Side-chain changes in an antibody Fv against a DUF2789 protein

A phenylalanine on a helix, beside a loop containing glycine, leucine and asparagine, marked the binding site on the target, a DUF2789 domain-containing protein from Gammaproteobacteria. All structures and binding effects described here were computed, and none was measured.

Target sequence: METFNHNLSNLFSQLGLNNSQSFIESFLCEHHLEQNETLTEASFWQPAQKRFLKESQEQDADWSEVIDQLDTLLRK

Starting antibody Fv: VH: QVQLVQSGAEVKKPGASVKVSCKASGYTFTDYAIHWVRQAPGQGLEWMGYIHSEYGIIKYNEKFKGKATMTSDTSASTAYMELSSLRSDDTAVYYCARVQSDDTIALAYWGQGTTVTVSS VL: DIVMTQSPSTLSASVGDRVTITCKASQSISKYLAWYQQKPGKAPKLLISEATSLQSGVPSRFSGSGSGTEFTLTISSLQPDDFATYFCQQQYYIPLTFGQGTKLEIK

Predicted structure:
């Protein structure tokens, strides 16, 4: 699913972060969601990032798919 | 080999606009974003934003939102930056640049710079 | 925005000297820092990425170190070609901010 990696890169840019492959891989290694944690409430997000994730997940089908992918990757 | 060639120097009066071009060669233009960086005389470097033509993705430094407009022409492998409502403090050298690879955001390839001078 | 503060602003040195330039970030940027060299009238040249990774074609007398908030560029034995202005740039948060620069001059 190489086209979704570009979408993940774009999501990181919207979150105000470096969006290189190396950065994203490191972020996924450094952060983990437990089974009871919600992605949008995770402590490693800043308040503006939490708002973007919540609003985009609820209101934007294109972003909701990418955000679900991020959620999955953070629980591995 | 990757090369970025920019349009020539411009002298403008306050209130005018200017459009700087950055023609890319030596790689597939749609694979990488073009970044824009400015340097006012005797000053440091300021990152202005980037444009990725394949996805129509544009990210601006908020400082330049409304001042700068980034566009591209994929068929010409050319990125553009337009500066509107020019003021004297827009006088600077404007660079386009590209990352080394997908693995880093470090800017390895730079255009030669375009000097924009705004004077009355 | 992340503020990058370089020190010193100007550095005078002689050929053969060991030179150290420091860059401090206003908050942690992990390893995501680049160093650039710029000579008058020229575009910046990338020297080091991710704090320590030397770019191809850059002489081995250049090295980078640090992580988190404090980073160092070192030139082990200064050569005439090294007199220039040096910039760090953080690459963790958008906007990608540069330090104010360090001008390295002949003593």
């Amino acid at each position: 699913m190489e086209t979704f990696n570009h979408n993940l890169s774009n999501l990181f840019s919207q979150l105000g972060l470096n969006n290189s492959q190396s950065f994203i891989e490191s972020f996924l290694c450094e952060h983990h969601l437990e089974q009871n944690e919600t992605l949008t409430e995770a402590s490693f997000w800043q308040p503006a990032q939490k708002r973007f994730l919540k609003e985009s997940q609820e209101q934007d089908a294109d972003w909701s798919e990418v955000i679900d992918q991020l959620d999955t990757l953070l629980r591995k | 080999q990757v090369q970025l060639v920019q349009s020539g120097a411009e002298v403008k009066k306050p209130g005018a606009s200017v459009k700087v071009s950055c023609k890319a060669s030596g790689y597939t233009f749609t694979d990488y974003a073009i970044h824009w960086v400015r340097q006012a005389p005797g000053q440091g470097l300021e990152w202005m934003g980037y444009i990725h033509s394949e996805y129509g993705i544009i990210k601006y430094n908020e400082k330049f939102k409304g001042k700068a407009t980034m566009t591209s022409d994929t068929s010409a492998s050319t990125a553009y930056m337009e500066l509107s409502s020019l003021r004297s403090d827009d006088t600077a050298v404007y660079y386009c640049a590209r990352v080394q690879s997908d693995d880093t955001i470090a800017l390895a390839y730079w255009g030669q710079g375009t000097t924009v001078t705004v004077s009355s | 925005d992340i503020v990058m503060t370089q020190s010193p602003s100007t550095l005078s040195a002689s050929v053969g000297d060991r030179v150290t330039i420091t860059c401090k970030a206003s908050q942690s940027i992990s390893k995501y820092l680049a160093w650039y060299q710029q000579k008058p009238g020229k575009a910046p040249k990338l020297l080091i990425s991710e704090a320590t990774s030397l770019q191809s074609g850059v002489p081995s007398r250049f090295s980078g170190s640090g992580s988190g908030t404090e980073f160092t560029l070192t030139i082990s034995s200064l050569q005439p070609d090294d007199f220039a202005t040096y910039f760090c740039q953080q690459q963790y948060y958008i906007p990608l901010t540069f330090g104010q620069g360090t001008k390295l001059e002949i003593k």

Residues were numbered sequentially along each chain, without an antibody numbering scheme. In the starting model, the light chain lay against target G16, L17, N18, F23 and S26, while the heavy chain reached target H6, N10, S13, N18, N19 and Q21. Each candidate was made from the best design so far and compared with it.

1. The mutation I94->P altered a light-chain CDR-L3 residue that rested against target G16 and shared a backbone hydrogen bond with it. It was expected to reduce affinity sharply and was dropped. No reliable bound arrangement emerged. Proline lacks an amide hydrogen and restricts the backbone, so it probably disrupted this pairing.

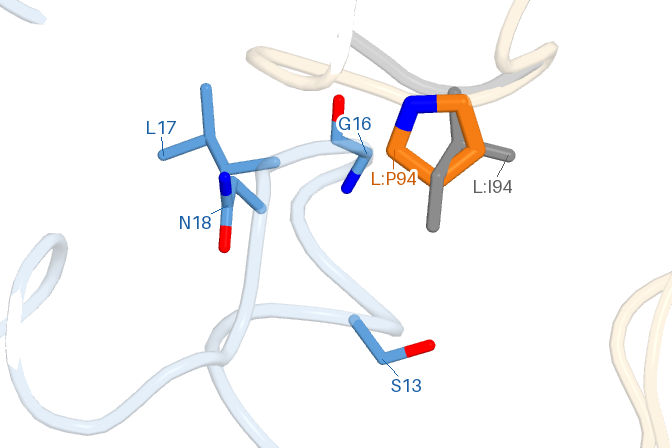
Light-chain I94->P overlaid on the earlier pose, with the old side chain gray, the new one orange and target S13, G16, L17 and N18 blue. Only one of the repeated predictions is pictured each time, with dashes for its possible hydrogen bonds; the description keeps to bonds found in a majority of the models.

2. Light-chain Q91, in CDR-L3, hydrogen-bonded through its backbone to target N18 before the mutation Q91->S. Predicted affinity hardly moved, and glutamine stayed. Serine made the same bond, which apparently did not need the longer side chain.

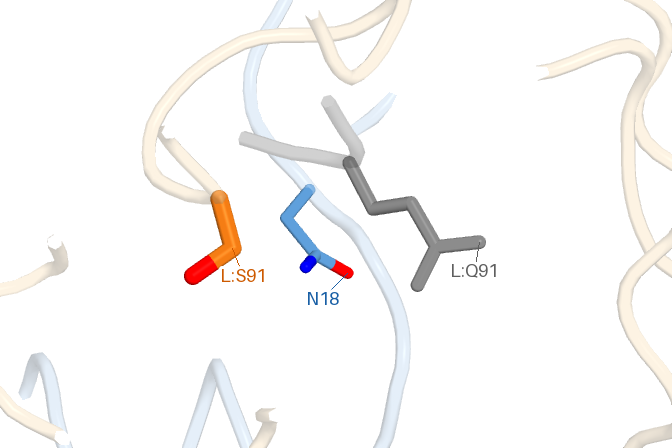
Light-chain Q91->S beside target N18.

3. In CDR-H3, heavy-chain D103->Y replaced an aspartate that only grazed target S20, Q21 and S22. This candidate was expected to enhance affinity and became the best design so far. Tyrosine merely brushed target S22 and E25, so the contacts explained little, although removing a negative charge near E25 may have helped.

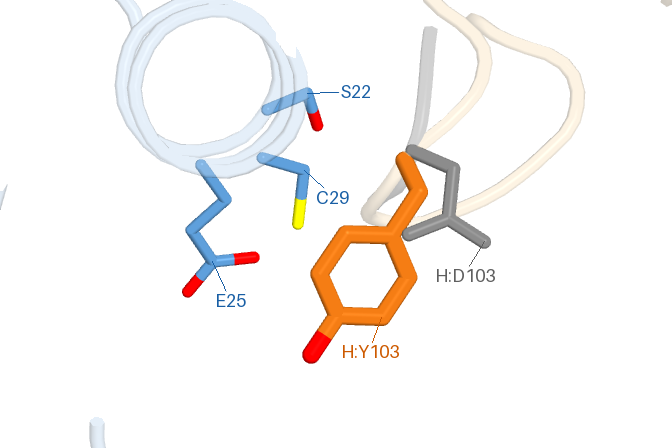
Heavy-chain D103->Y near target S22, E25 and C29, with the old binder overlaid on the new pose.

4. Light-chain I94->P was tried on this new background, where isoleucine lay against target L17 and kept its backbone bond with G16. The mutation was again expected to reduce affinity greatly and was discarded. The complex could not be modelled with confidence, consistent with proline disturbing the backbone pairing.

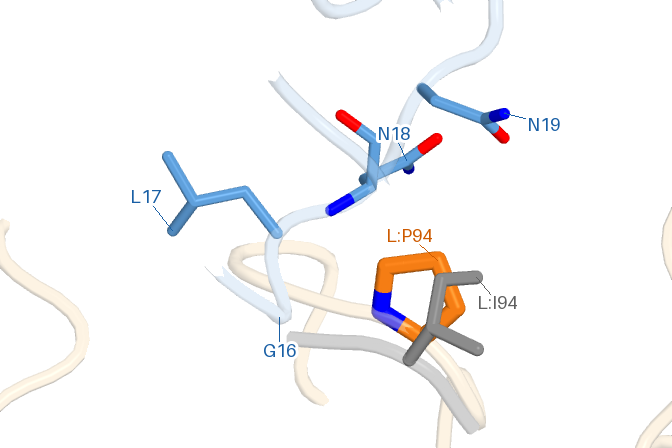
Light-chain I94->P overlaid on the earlier pose, with target G16, L17, N18 and N19.

5. Heavy-chain I105->H changed a CDR-H3 residue in light contact with target N18. A large loss of affinity was expected, so isoleucine remained. No dependable pose was found. The slight original contact did not explain this, but the polar ring may have fitted poorly where isoleucine supported the loop.

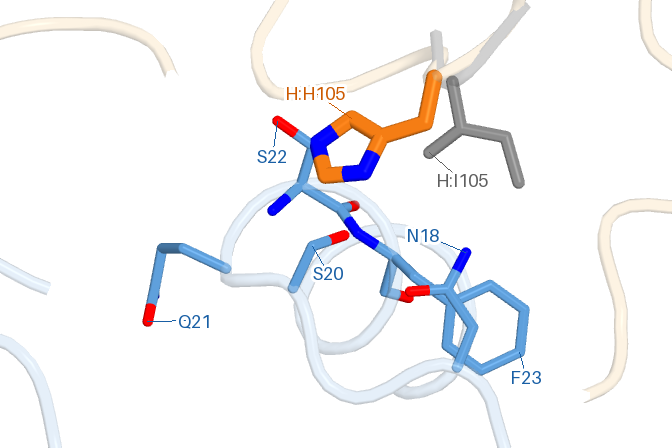
Heavy-chain I105->H overlaid on the earlier pose, near target N18, S20, Q21 and F23.

6. Light-chain Y92->R replaced a CDR-L3 tyrosine that nestled against target L17 and F23 and paired its backbone with that of N18. Arginine was expected to reduce affinity severely and was rejected. The candidate had no convincing placement on the target, plausibly because a flexible, charged side chain suited this hydrophobic patch poorly.

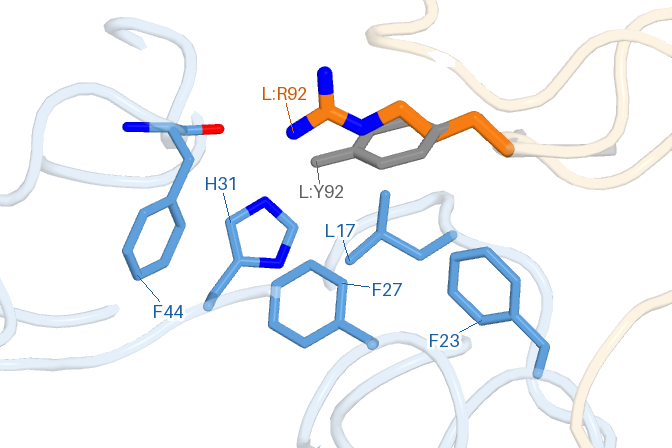
Light-chain Y92->R overlaid on the earlier pose, near target L17, F23, F27 and H31.

7. In CDR-L1, light-chain Y32->F removed the hydroxyl from a residue that touched target F23 and hydrogen-bonded to S26. The mutation was expected to enhance affinity and was carried forward. Phenylalanine lay against target S22, F23 and S26. A buried hydroxyl must give up its bonds to water, and here closer packing may have been worth more than the bond to S26.

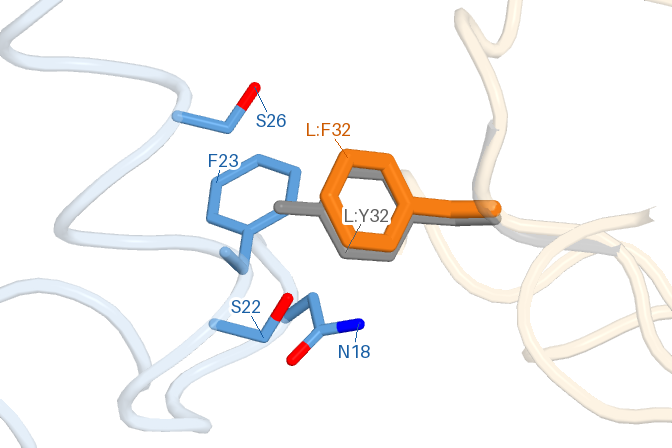
Light-chain Y32->F near target S22, F23 and S26, with the old binder overlaid on the new pose.

8. Heavy-chain Y55, in CDR-H2, leaned on target H6 and hydrogen-bonded to it before the mutation Y55->S. Affinity was expected to stay about the same, and tyrosine was retained. Serine only skimmed target N10, suggesting that the contacts with H6 contributed little overall.

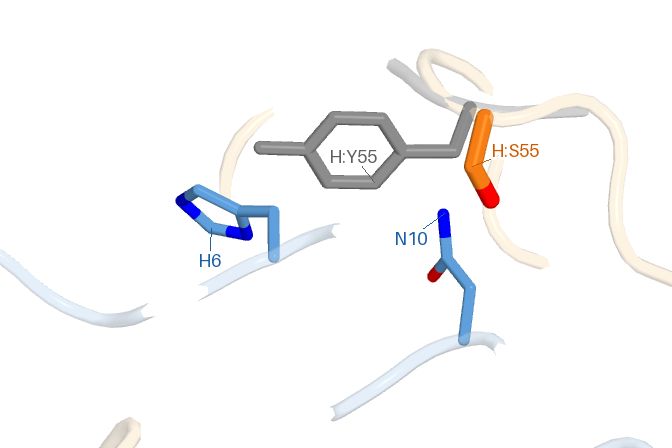
Heavy-chain Y55->S with target H6 and N10.

9. Light-chain K31->H exchanged a CDR-L1 lysine that scarcely reached target S22. The candidate was expected to bind much as before and was not adopted. Histidine made an equally faint contact with target S26, as might happen at the rim of an interface.

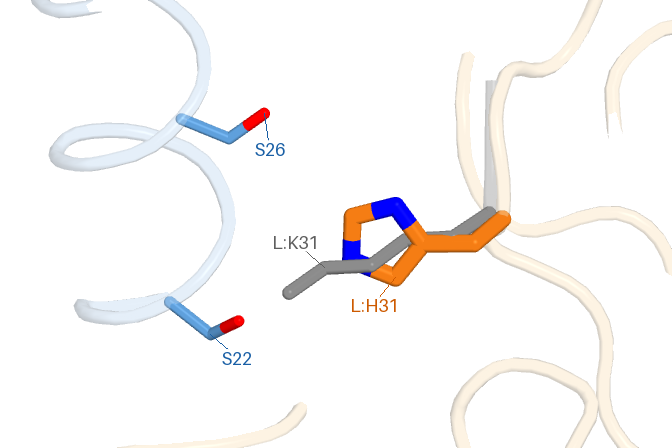
Light-chain K31->H beside target S22 and S26.

10. Light-chain F32->T put a small polar residue in place of the ring covering target S22, F23 and S26. It was expected to reduce affinity greatly and was set aside. Threonine hardly reached F23, and the binder shifted. Heavy-chain Y50 traded its bond to target S13 for packing and a bond to the backbone of S20, while heavy-chain K59 bonded to S13. Heavy-chain I57 lost its packing with target N10, and heavy-chain D102 its backbone bond with target Q21. The ring had probably helped hold the whole pose.

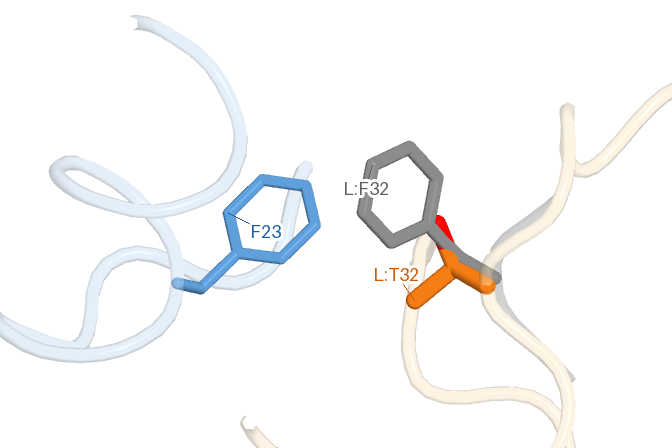
Light-chain F32->T near target F23, with the old binder overlaid on the new pose.

11. Heavy-chain D102->P altered a CDR-H3 residue that pressed against target F4 and shared a backbone hydrogen bond with Q21. Predicted affinity fell steeply, and aspartate stayed. Proline made no lasting target contact, and neighboring heavy-chain Y103 lost its packing against target S22. The rigid residue may have distorted this stretch of the loop.

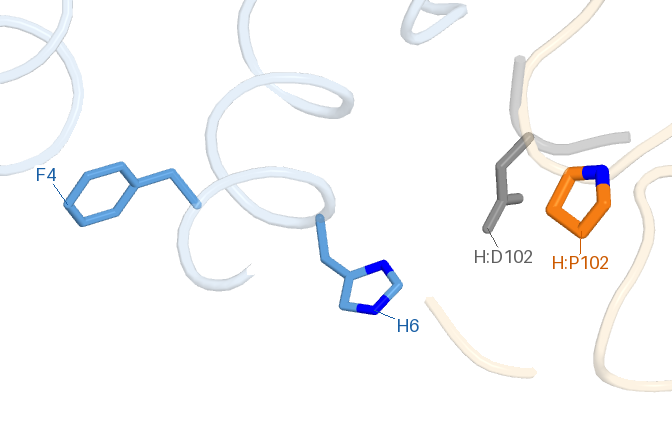
Heavy-chain D102->P with target F4 and H6.

12. The mutation Y55->F took the hydroxyl from the heavy-chain tyrosine that touched and hydrogen-bonded to target H6. It was expected to leave affinity essentially unchanged and was not kept. Like serine, phenylalanine only grazed target N10, further evidence of a tolerant position.

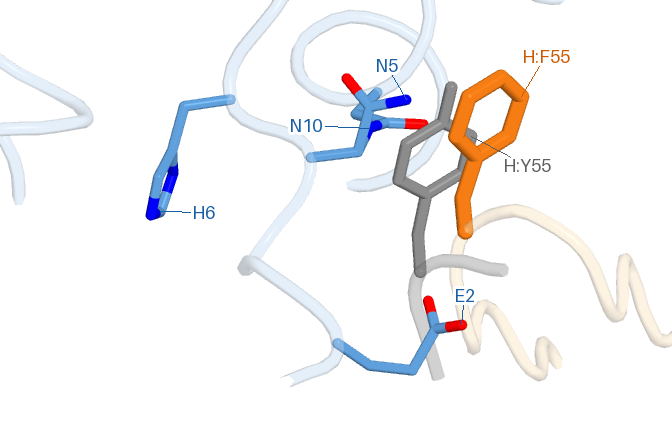
Heavy-chain Y55->F near target E2, N5, H6 and N10.

13. Heavy-chain D102->Q placed a longer, neutral side chain at the position contacting target F4 and the backbone of Q21. This was expected to reduce affinity, though less than proline had, and was dropped. Glutamine kept only a glancing contact with Q21. Since its backbone could in principle make the same bond, aspartate's size or charge probably helped position the loop.

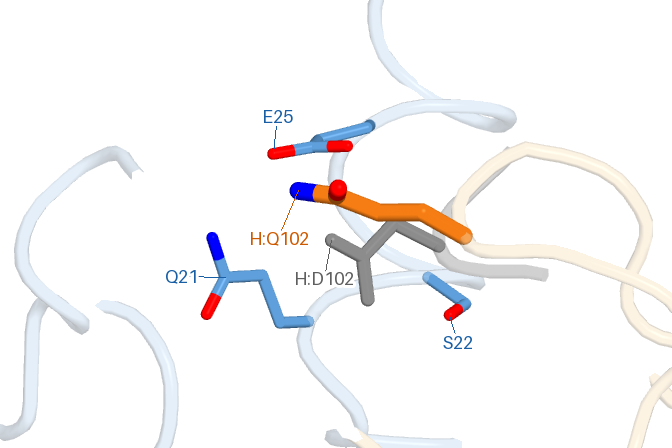
Heavy-chain D102->Q near target Q21, S22 and E25, with the old binder overlaid on the new pose.

14. Light-chain F32->V substituted a small hydrophobic residue for the ring against target S22, F23 and S26. Valine was expected to reduce affinity sharply, so phenylalanine remained. No trustworthy pose resulted. Together with threonine, this suggested that a short, branched side chain could not span the surface, whatever its polarity.

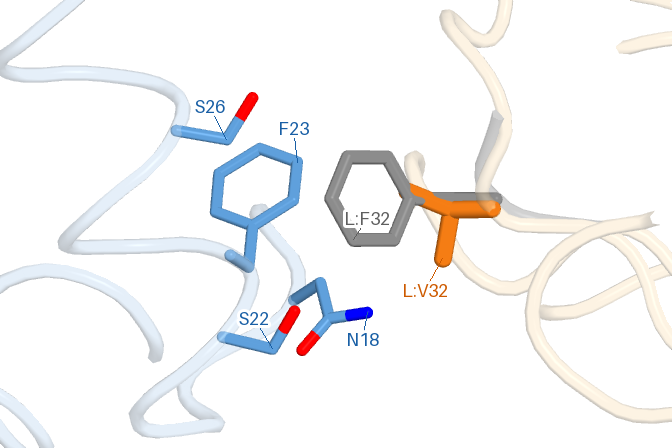
Light-chain F32->V overlaid on the earlier pose, with target N18, S22, F23 and S26.

15. Heavy-chain V99->S changed a residue at the base of CDR-H3 that had no persistent target contact. The candidate was expected to enhance affinity and became the best design so far. Serine also lacked a steady contact, but heavy-chain Y55 gained packing against target N10. An indirect adjustment of the loops was possible, though the contacts did not establish a cause.

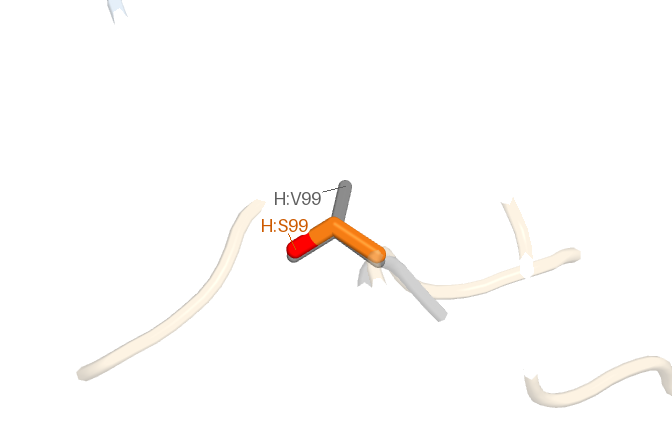
Heavy-chain V99->S, with no target residue close enough to be drawn.

16. Light-chain Y92->G removed the side chain resting on target L17 and F23, at a position whose backbone paired with N18. The mutation was expected to reduce affinity greatly and was rejected. Glycine preserved the backbone bond but lost the packing, and heavy-chain Y55 no longer rested against target N10. The bond alone was apparently insufficient without the ring.

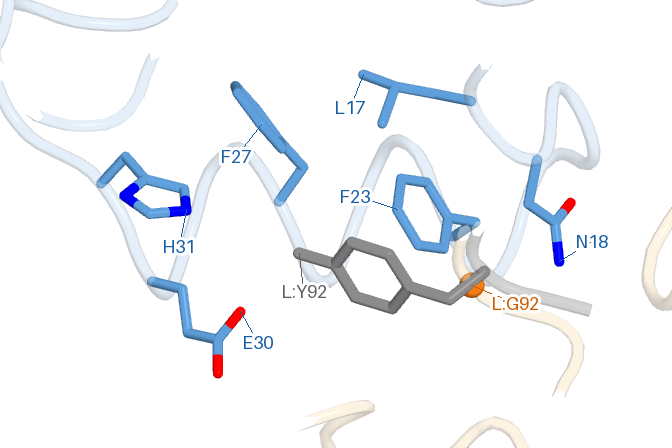
Light-chain Y92->G near target L17, N18, F23 and F27.

17. Light-chain F32->Y returned the hydroxyl to the ring lying on target S22, F23 and S26. A large reduction in affinity was expected, and phenylalanine was kept. Tyrosine still touched F23, but hydrogen bonds to S26 and the backbone of S22 replaced the other packing. Those bonds may not have repaid the cost of accommodating a polar group.

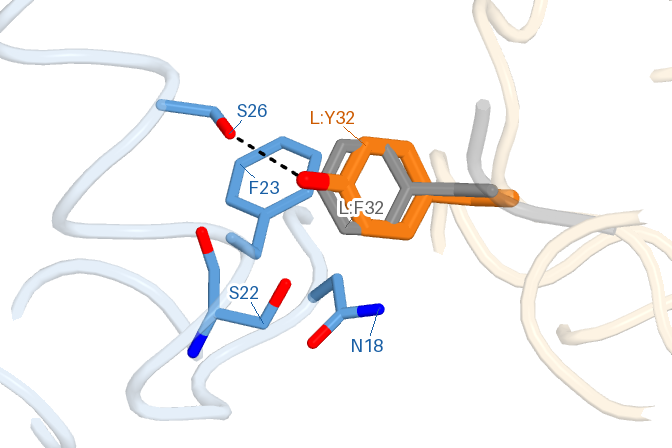
Light-chain F32->Y with target N18, S22, F23 and S26.

18. In CDR-L2, light-chain E50->D shortened an acidic residue that hydrogen-bonded to target S22. No appreciable change in affinity was expected, so glutamate stayed. Aspartate kept the bond, and the backbone of heavy-chain Y103 gained one to the same serine. Either acid seemed able to serve here.

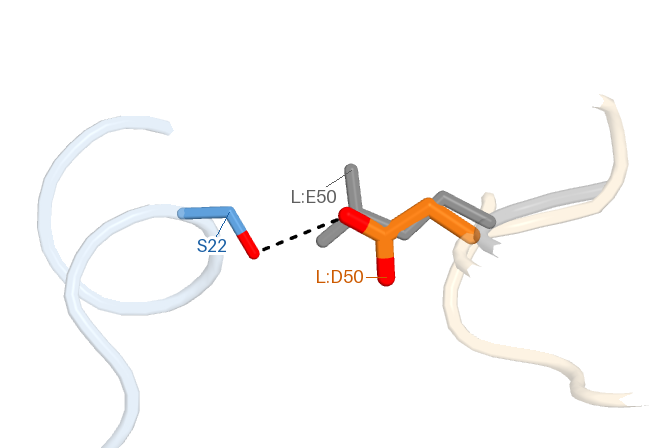
Light-chain E50->D beside target S22.

The best design overall was candidate 15, which combined heavy-chain D103->Y and V99->S with light-chain Y32->F. Together these mutations were expected to enhance affinity greatly over the start, and the interface was modelled with confidence.

Final antibody Fv: VH: QVQLVQSGAEVKKPGASVKVSCKASGYTFTDYAIHWVRQAPGQGLEWMGYIHSEYGIIKYNEKFKGKATMTSDTSASTAYMELSSLRSDDTAVYYCARSQSDYTIALAYWGQGTTVTVSS VL: DIVMTQSPSTLSASVGDRVTITCKASQSISKFLAWYQQKPGKAPKLLISEATSLQSGVPSRFSGSGSGTEFTLTISSLQPDDFATYFCQQQYYIPLTFGQGTKLEIK

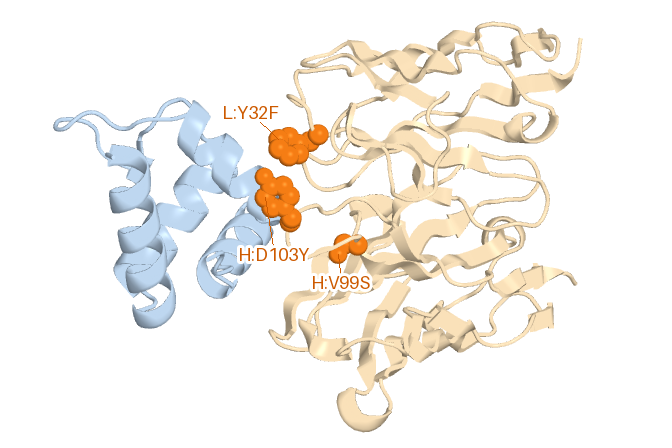
The whole final complex, with the target pale blue, the binder pale orange and the side chains that differ from the start as orange spheres.

Against this target, the predictions favored aromatic packing around F23. Light-chain position 32 did best with phenylalanine, whose plain ring also covered target S22 and S26, and light-chain position 92 with tyrosine, which bridged target L17 and F23. Backbone hydrogen bonds joined light-chain Y92 and I94 to target N18 and G16, respectively, and heavy-chain D102 to target Q21. In the heavy-chain CDR-H3, the preferred residues were a small polar S99, a short acidic D102, an aliphatic I105 and an aromatic Y103. In the final model, that tyrosine lay against target Q21 and S22, bonded to E25, and used its backbone to bond to S20 and S22.

Heavy-chain position 55 and light-chain positions 31, 50 and 91 tolerated the substitutions tried. In the light chain, the predictions argued against proline at 94, arginine or glycine at 92, and a small side chain or an added hydroxyl at 32. In the heavy chain, they disfavored proline or glutamine at 102 and histidine at 105.